Engineer: The target is an anti-sigma regulatory factor, a Ser/Thr protein kinase from Lentzea, possibly just one domain of it: MDDDAGTRTTREIDNDLSEIGRARAWVRDQVSGLSPDQAEDVVLAADELISNALRHSVAPRRLHLVRGPAFLRVEVEDGSPVPATPREGTLTGGRGMMLVGVLAAQWGQRATGQGKVVWAEFTLA

The starting design is a 64-residue minibinder: RLFRYRFDPNDPEDVELLKEFLRANGIDPRRFARDVRYYSRRGDPEFERYFNALIDRFEEEYLQ

In silico complex, binder last:
């Protein structure tokens, strides 16, 4: 059955810096059932992914939370098919992905037909 | 040798080594991540010097 037993919850991200606060609050609400420390890690990682998308990409942007039995994945989708420069360009702009890597079990990115998704995955106890 | 690797924050192996370095030095990686975010958003120059010095030490000790 193609029914998604996991939970995929999506929020549009408006092209406005005030949206960062609203998106962060939305994520915090979605993960309020996790331990306080784990919920905070997810919120911080999501905040970094959202901030990076708003600064370095173009609309449309969407935030997805994908929750399975043993994992939670934060995905930020945008309309820019240009991936972050893998090695040489990683020094420009900052430390957002370092923060994500410290907090998440793993992270990555993938191309879509019209843009890309940058994601971070957490292992649930 | 005089060859020196630079920390790549987008390389998962480098980040895992950084976490090991932080723990070995009594620094909680999660607290570190929160501090980096907090102070970087505020542009705190004292924290920037601390962070750069810490990364330099990590590179010397873990990335050769």
């Amino acid at each position: 059955m193609d029914d998604d037993a996991g939970t995929r919850t999506t929020r549009e991200i408006d092209n406005d810096l005030s949206e960062i606060g609203r998106a962060r609050a939305w994520v915090r609400d979605q993960v309020s059932g996790l331990s306080p420390d784990q919920a905070e890690d997810v919120v911080l990682a999501a905040d970094e992914l959202i901030s990076n998308a708003l600064r370095h990409s173009v609309a449309p942007r969407r935030l997805h939370l994908v929750r399975g039995p043993a994992f939670l994945r934060v995905e930020v989708e945008d309309g820019s098919p240009v991936p972050a420069t893998p090695r040489e360009g990683t020094l420009t702009g900052g430390r957002g992905m370092m923060l994500v890597g410290v907090l998440a079990a793993q992270w990555g990115q993938r191309a879509t037909g019209q843009g890309k998704v940058v994601w971070a995955e957490f292992t649930l106890a | 040798r005089l060859f020196r690797y630079r920390f790549d924050p987008n390389d998962p192996e480098d980040v895992e080594l950084l976490k090991e370095f932080l723990r070995a030095n009594g620094i909680d990686p999660r607290r570190f991540a929160r501090d980096v975010r907090y102070y970087s958003r505020r542009g705190d120059p004292e924290f920037e010097r601390y962070f750069n010095a810490l990364i330099d030490r990590f590179e010397e000790e873990y990335l050769q």

How does it sit?

Analyst: The structures and outcomes here are all computed predictions, with nothing measured. The binder's F7, L18, F32, V36 and F51 surround target M98, while its V15, K19 and A33 meet V102 on the same target helix. Binder N10 rests on target W107. Along the binder's second helix, R30, R37 and R41 pair with the target's acidic D41, D47 and E48. Binder S40 and E48 hold target R95.

Engineer: That design is our template. What happens with the mutations N10D and F32H?

Analyst: They are predicted to diminish binding sharply. Binder N10 lay against target W107 and F32 against M98, but this candidate has no reliable pose. A new charge or a more polar ring could suit those greasy partners poorly, though I can't separate the two.

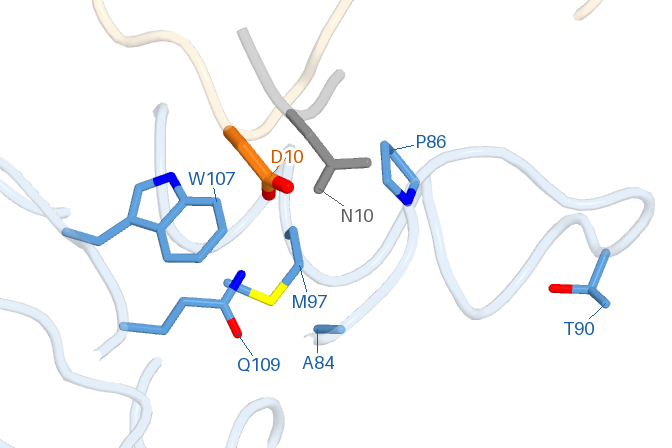
Binder N10D near target P86, M97 and W107, with the old side chain gray, the new one orange and target residues blue. Dashes in these pictures mark polar contacts in a single prediction; a bond that most other predictions lack is treated as absent in the text.

Engineer: And R30D with F51W?

Analyst: That candidate is inferior by the score, and it docks differently. R30 had a salt bridge to target D41 and a hydrogen bond to the D37 backbone, whereas aspartate only grazes L103. Tryptophan 51 meets target G96 instead of R95 and M98. Charge reversal beside acids and extra bulk are both plausible causes.

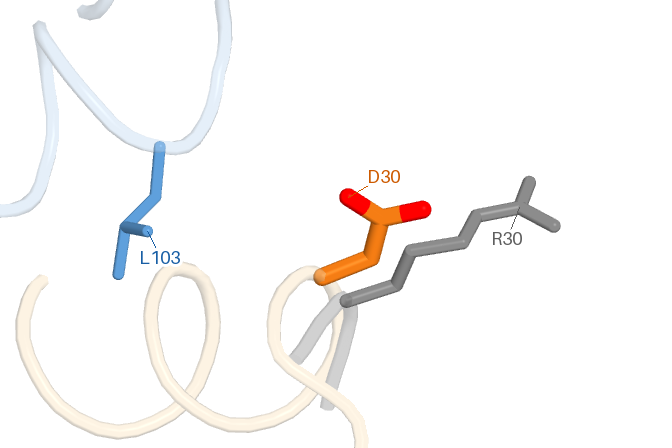
R30D with target L103, the old binder overlaid on the new pose.

Engineer: What about R37N and F51M?

Analyst: The pair is predicted to diminish binding. Asparagine 37 still touches target L44 and hydrogen-bonds to E48, but loses arginine's salt bridges to D47 and E48 and its contact with L99. Methionine 51 trades target R95 and M98 for L91. Either loss could matter.

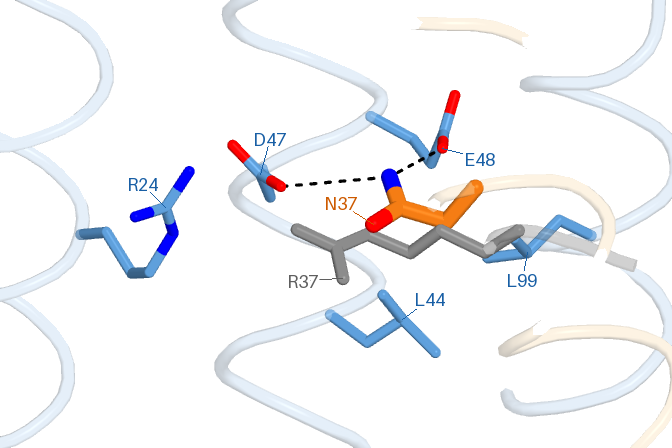
R37N among target L44, D47, E48 and L99.

Engineer: Suppose we combine N10T and R30L.

Analyst: The result is inferior by the score. Threonine 10 keeps target W107 and adds P86, and binder K19 gains a hydrogen bond to the target's G101 backbone. Leucine 30, however, lies against target L103 and gives up D37 and D41. I suspect the lost polar contacts outweigh the gains.

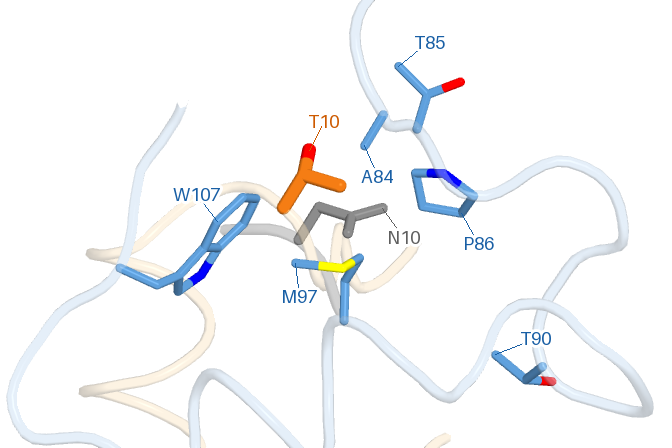
N10T beside target P86 and W107.

Engineer: How do K19F and A33S fare?

Analyst: They are predicted to diminish binding, and no dependable pose emerges. Both original residues touched target V102, with A33 also meeting L103. A bulky ring might not fit there, or serine's hydroxyl might be poorly accommodated among those nonpolar side chains.

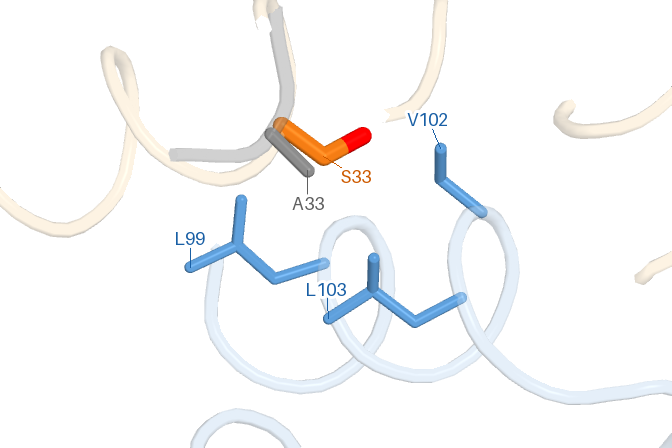
A33S with target L99, V102 and L103, the variant overlaid on the earlier design's pose.

Engineer: What do Y5H and R37H do?

Analyst: They leave the score about level, so the template stays. Position 5 has no lasting target contact either way. Histidine 37 retains target L44 and L99 and replaces the salt bridges to D47 and E48 with hydrogen bonds. It also removes a positive charge near target R24, so a full charge seems dispensable here.

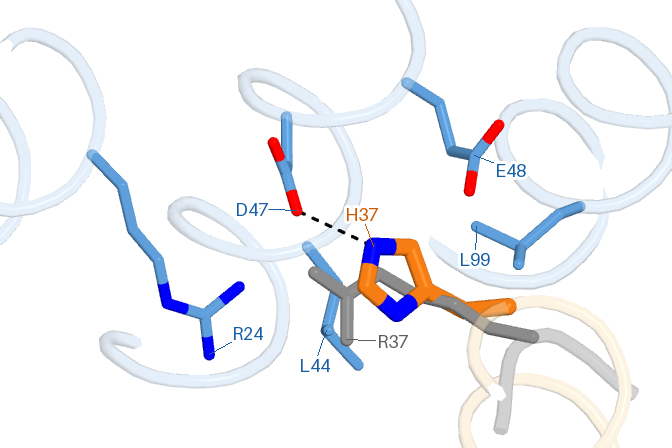
R37H among target R24, L44, D47, E48 and L99.

Engineer: And L18Q together with A33V?

Analyst: This candidate is far inferior by the score and has no trustworthy pose. L18 covered target M98, and A33 sat against V102 and L103. Glutamine may make that hydrophobic patch too polar, or branched valine may crowd a space that suited alanine.

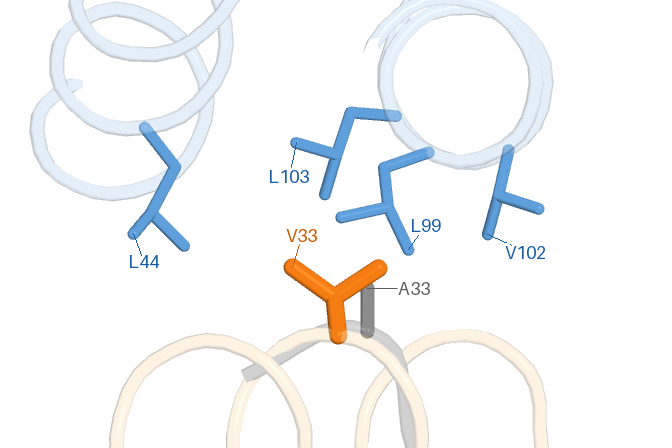
A33V near target L99, V102 and L103.

Engineer: What comes of R37V and R41Y?

Analyst: Together they are predicted to diminish binding. Valine 37 keeps target L44 and L99 but cannot pair with the acids, and tyrosine 41 makes no lasting contact where arginine bridged to D47. Leaving target D47 without either partner is a likely cost.

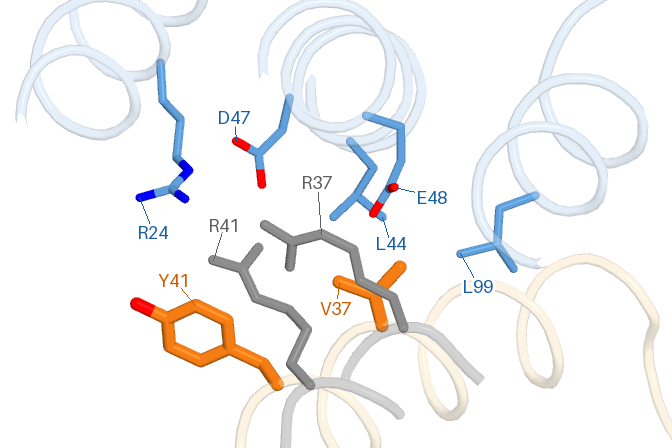
R37V and R41Y near target L44, D47, E48 and L99.

Engineer: How about R37Y with S40T?

Analyst: These are predicted to boost binding, and the candidate becomes the template. Tyrosine 37 lies against target L44, D47 and L99 and hydrogen-bonds to D47, with no charge to repel R24. Threonine 40 preserves the hydrogen bond to target R95. Binder P9 gains target P86 and R34 bridges to D37, while binder V15 and R30 each shed a contact. An aromatic ring with a polar tip plausibly suits this mixed surface, but threonine may contribute too.

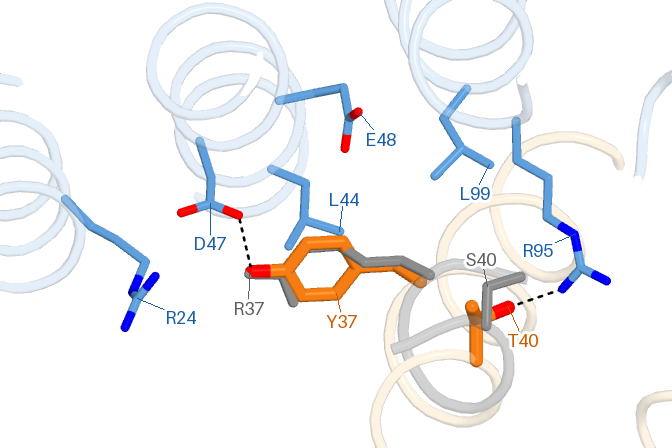
R37Y and S40T with target L44, D47, R95 and L99.

Engineer: On that template, what do N10Y and Y39A give?

Analyst: A candidate that is superior by the score, so both mutations carry forward. Asparagine 10 touched only target W107, while tyrosine also spreads over A84, T85, P86 and M97. Binder P9 picks up target G94 but loses a backbone hydrogen bond to W107, and V15 regains V102. Position 39 makes no lasting contact before or after, so the broader packing at 10 is the likelier explanation.

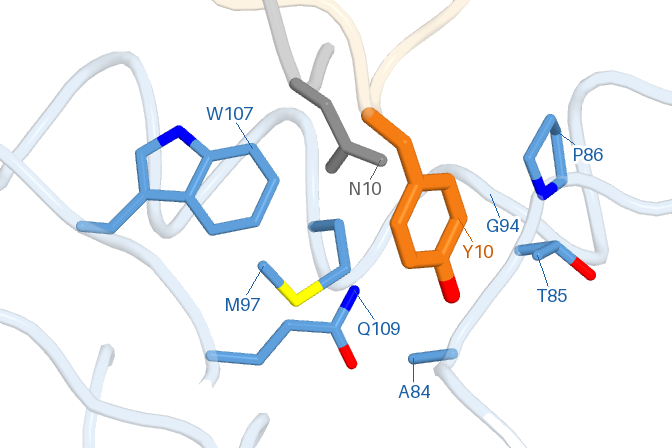
N10Y among target A84, T85, P86, M97 and W107.

Engineer: What about F3S and Y37I?

Analyst: They are predicted to diminish binding greatly. Isoleucine 37 keeps target L44 and L99 but loses D47 and E48. Binder R41 also drops its salt bridge to target E48 and comes near the like-charged R24. Position 3 has no steady hold on the target, though serine there could unsettle the binder's own fold.

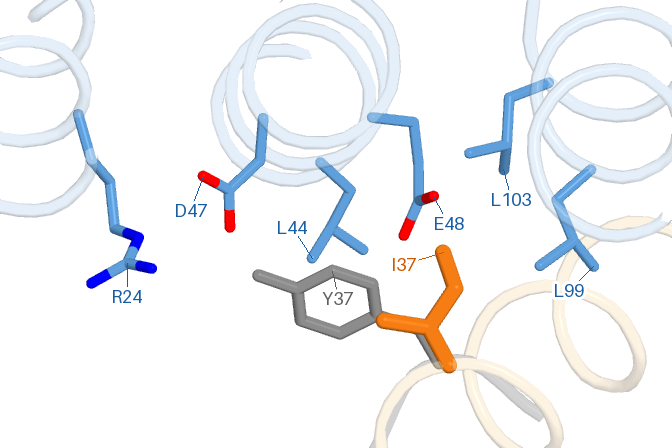
Y37I with target L44, D47, E48 and L99.

Engineer: And Y37I paired with F7L instead?

Analyst: That is roughly even by the score, and the template is unchanged. Leucine 7 covers target M98 as phenylalanine did, and isoleucine again loses the acids. Binder Y10 moves from target T85 and P86 to G108 and Q109, and P9 recovers its hydrogen bond to W107. Isoleucine can therefore be tolerated, which casts suspicion on F3S, unless F7L is compensating here.

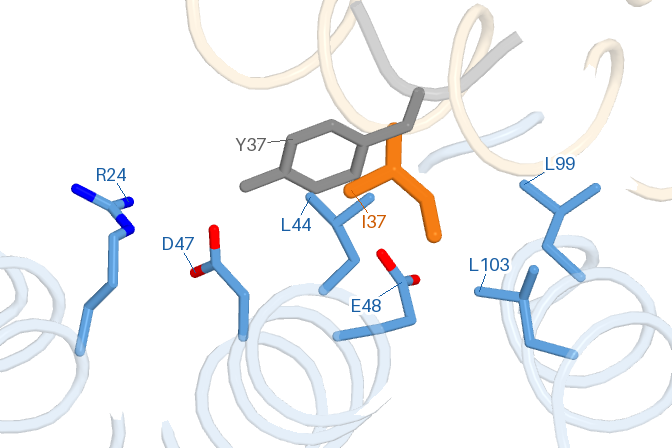
Y37I near target R24, L44, D47 and L99.

Engineer: What happens with D8E and I55E?

Analyst: The candidate is much inferior by the score. Aspartate 8 only brushed target P86, neither new glutamate makes a lasting contact, and binder Y10 loses target A84. Those small changes don't explain so large a drop. A charge at 55 might disturb the binder's third helix.

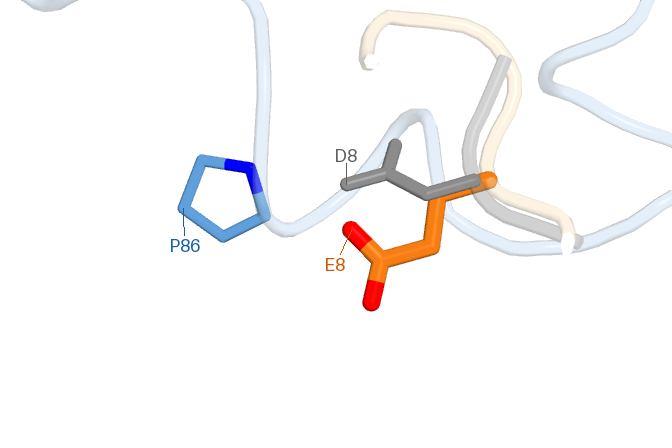
D8E beside target P86.

Engineer: And F32L with E48R in the binder?

Analyst: These mutations are predicted to diminish binding. Leucine 32 no longer reaches target M98, and reversing the charge at 48 removes the salt bridge to target R95. Binder A33 gains target L99 while V15 loses V102. Both mutated positions lose their partners, so either could be responsible.

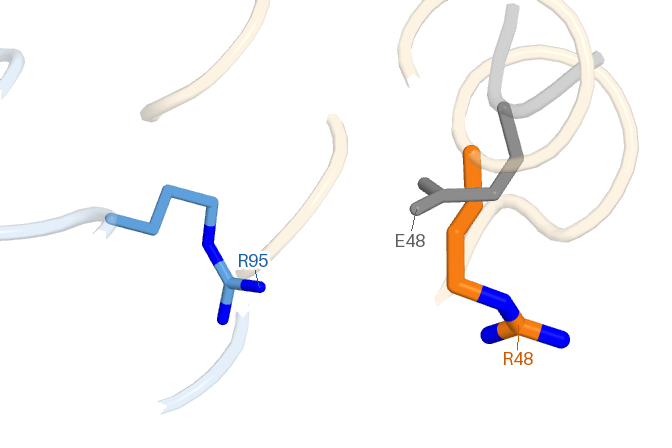
Binder E48R with target R95.

Engineer: What do you make of D8I and T40E?

Analyst: They are far inferior by the score, and the pose shifts. Isoleucine 8 leaves the edge of target P86 for G94 and R95. Glutamate 40 forfeits the hydrogen bond to R95 and sits near the target's E48, where repulsion is plausible. Binder F7, P9 and Y10 lose target M98, G94 and A84, respectively.

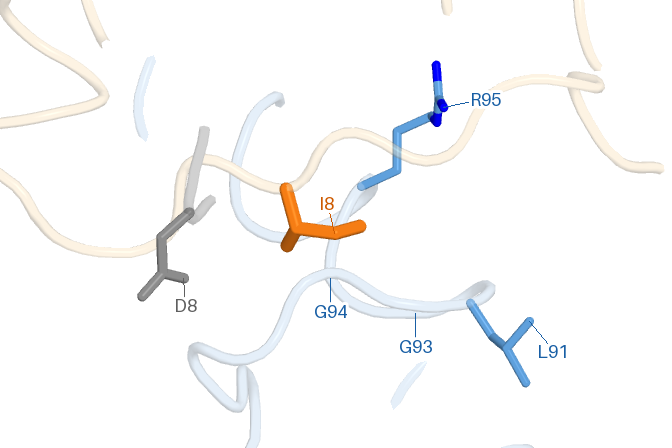
D8I near target G94 and R95, the old binder overlaid on the new pose.

Engineer: How about D8N and Q64N?

Analyst: They are predicted to boost binding, and this becomes the template. Asparagine 8 skims target P86 just as aspartate did, and position 64 has no lasting contact. Binder P9 gains a backbone hydrogen bond to target W107 but loses G94, and Y10 comes off W107. The loop may settle differently without the charge, but the contacts offer no clear explanation.

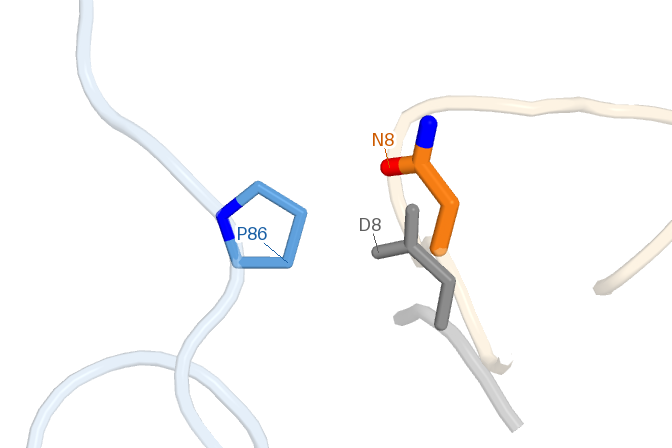
D8N beside target P86.

Engineer: What about Y37R with D44S?

Analyst: That pair is predicted to diminish binding substantially. Arginine 37 keeps target L44 and L99 and bridges to D47, but loses E48 and puts positive charge back near R24. Binder R34 loses target L44, V15 loses V102, and contacts around P9 and Y10 rearrange. The result fits a preference for tyrosine over arginine, although binder position 44, with no steady target contact, could act indirectly.

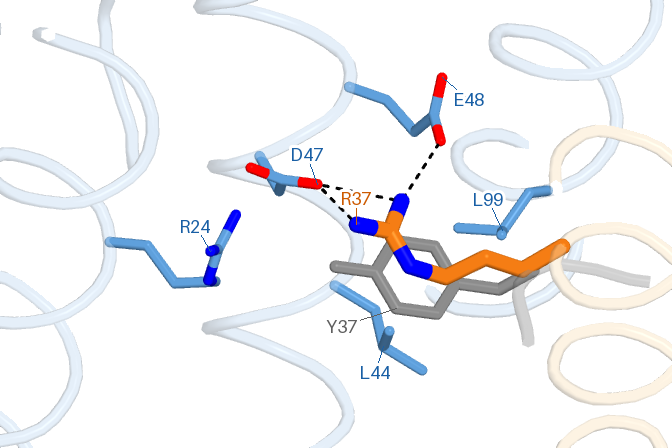
Y37R among target R24, L44, D47, E48 and L99.

Engineer: Which design comes out best overall?

Analyst: The template carrying D8N, N10Y, R37Y, Y39A, S40T and Q64N. It is far superior to the start by the score, and its interface is predicted with confidence.

Its sequence is: RLFRYRFNPYDPEDVELLKEFLRANGIDPRRFARDVYYATRRGDPEFERYFNALIDRFEEEYLN

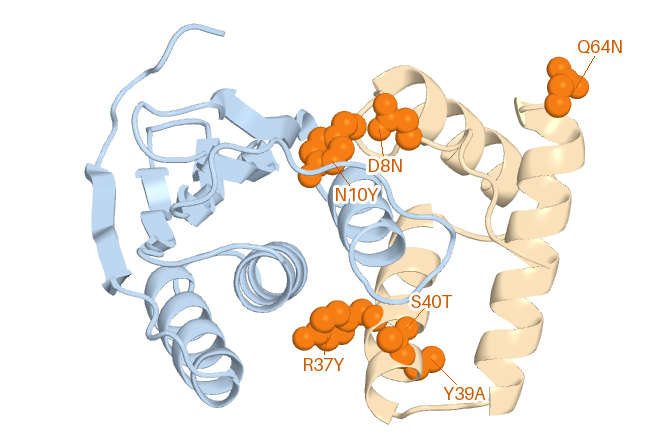
The whole final complex, with the target pale blue, the binder pale orange and side chains that differ from the start as orange spheres.

Engineer: So what does this target want from a binder?

Analyst: The predictions favor a nonpolar center with well-matched polar contacts around it, though paired mutations make each position's role an inference. Target M98 is covered by binder F7, L18, F32 and F51, with leucine apparently acceptable at 7. Small A33 fits against target V102 and L103. Tyrosine at binder 10 offers a broad surface to target A84, M97 and G108, while neighboring P9 hydrogen-bonds to W107.

At binder 37, they favor tyrosine, which covers target L44 and L99 and hydrogen-bonds to D47 without bringing charge near R24. Histidine and isoleucine can be tolerated in some settings. Arginines at binder 30, 34 and 41 complement the target's D37, D41, D47 and E48. Target R95 takes a small hydroxyl side chain at binder 40 and an acid at binder 48.

They argue against polar replacements around target M98, enlarging binder 33, reversing the charge at binder 30 or 48, and placing an acid at binder 40. Positions away from the interface also deserve care, since mutations at binder 3, 44 and 55 each accompany a large predicted loss of binding.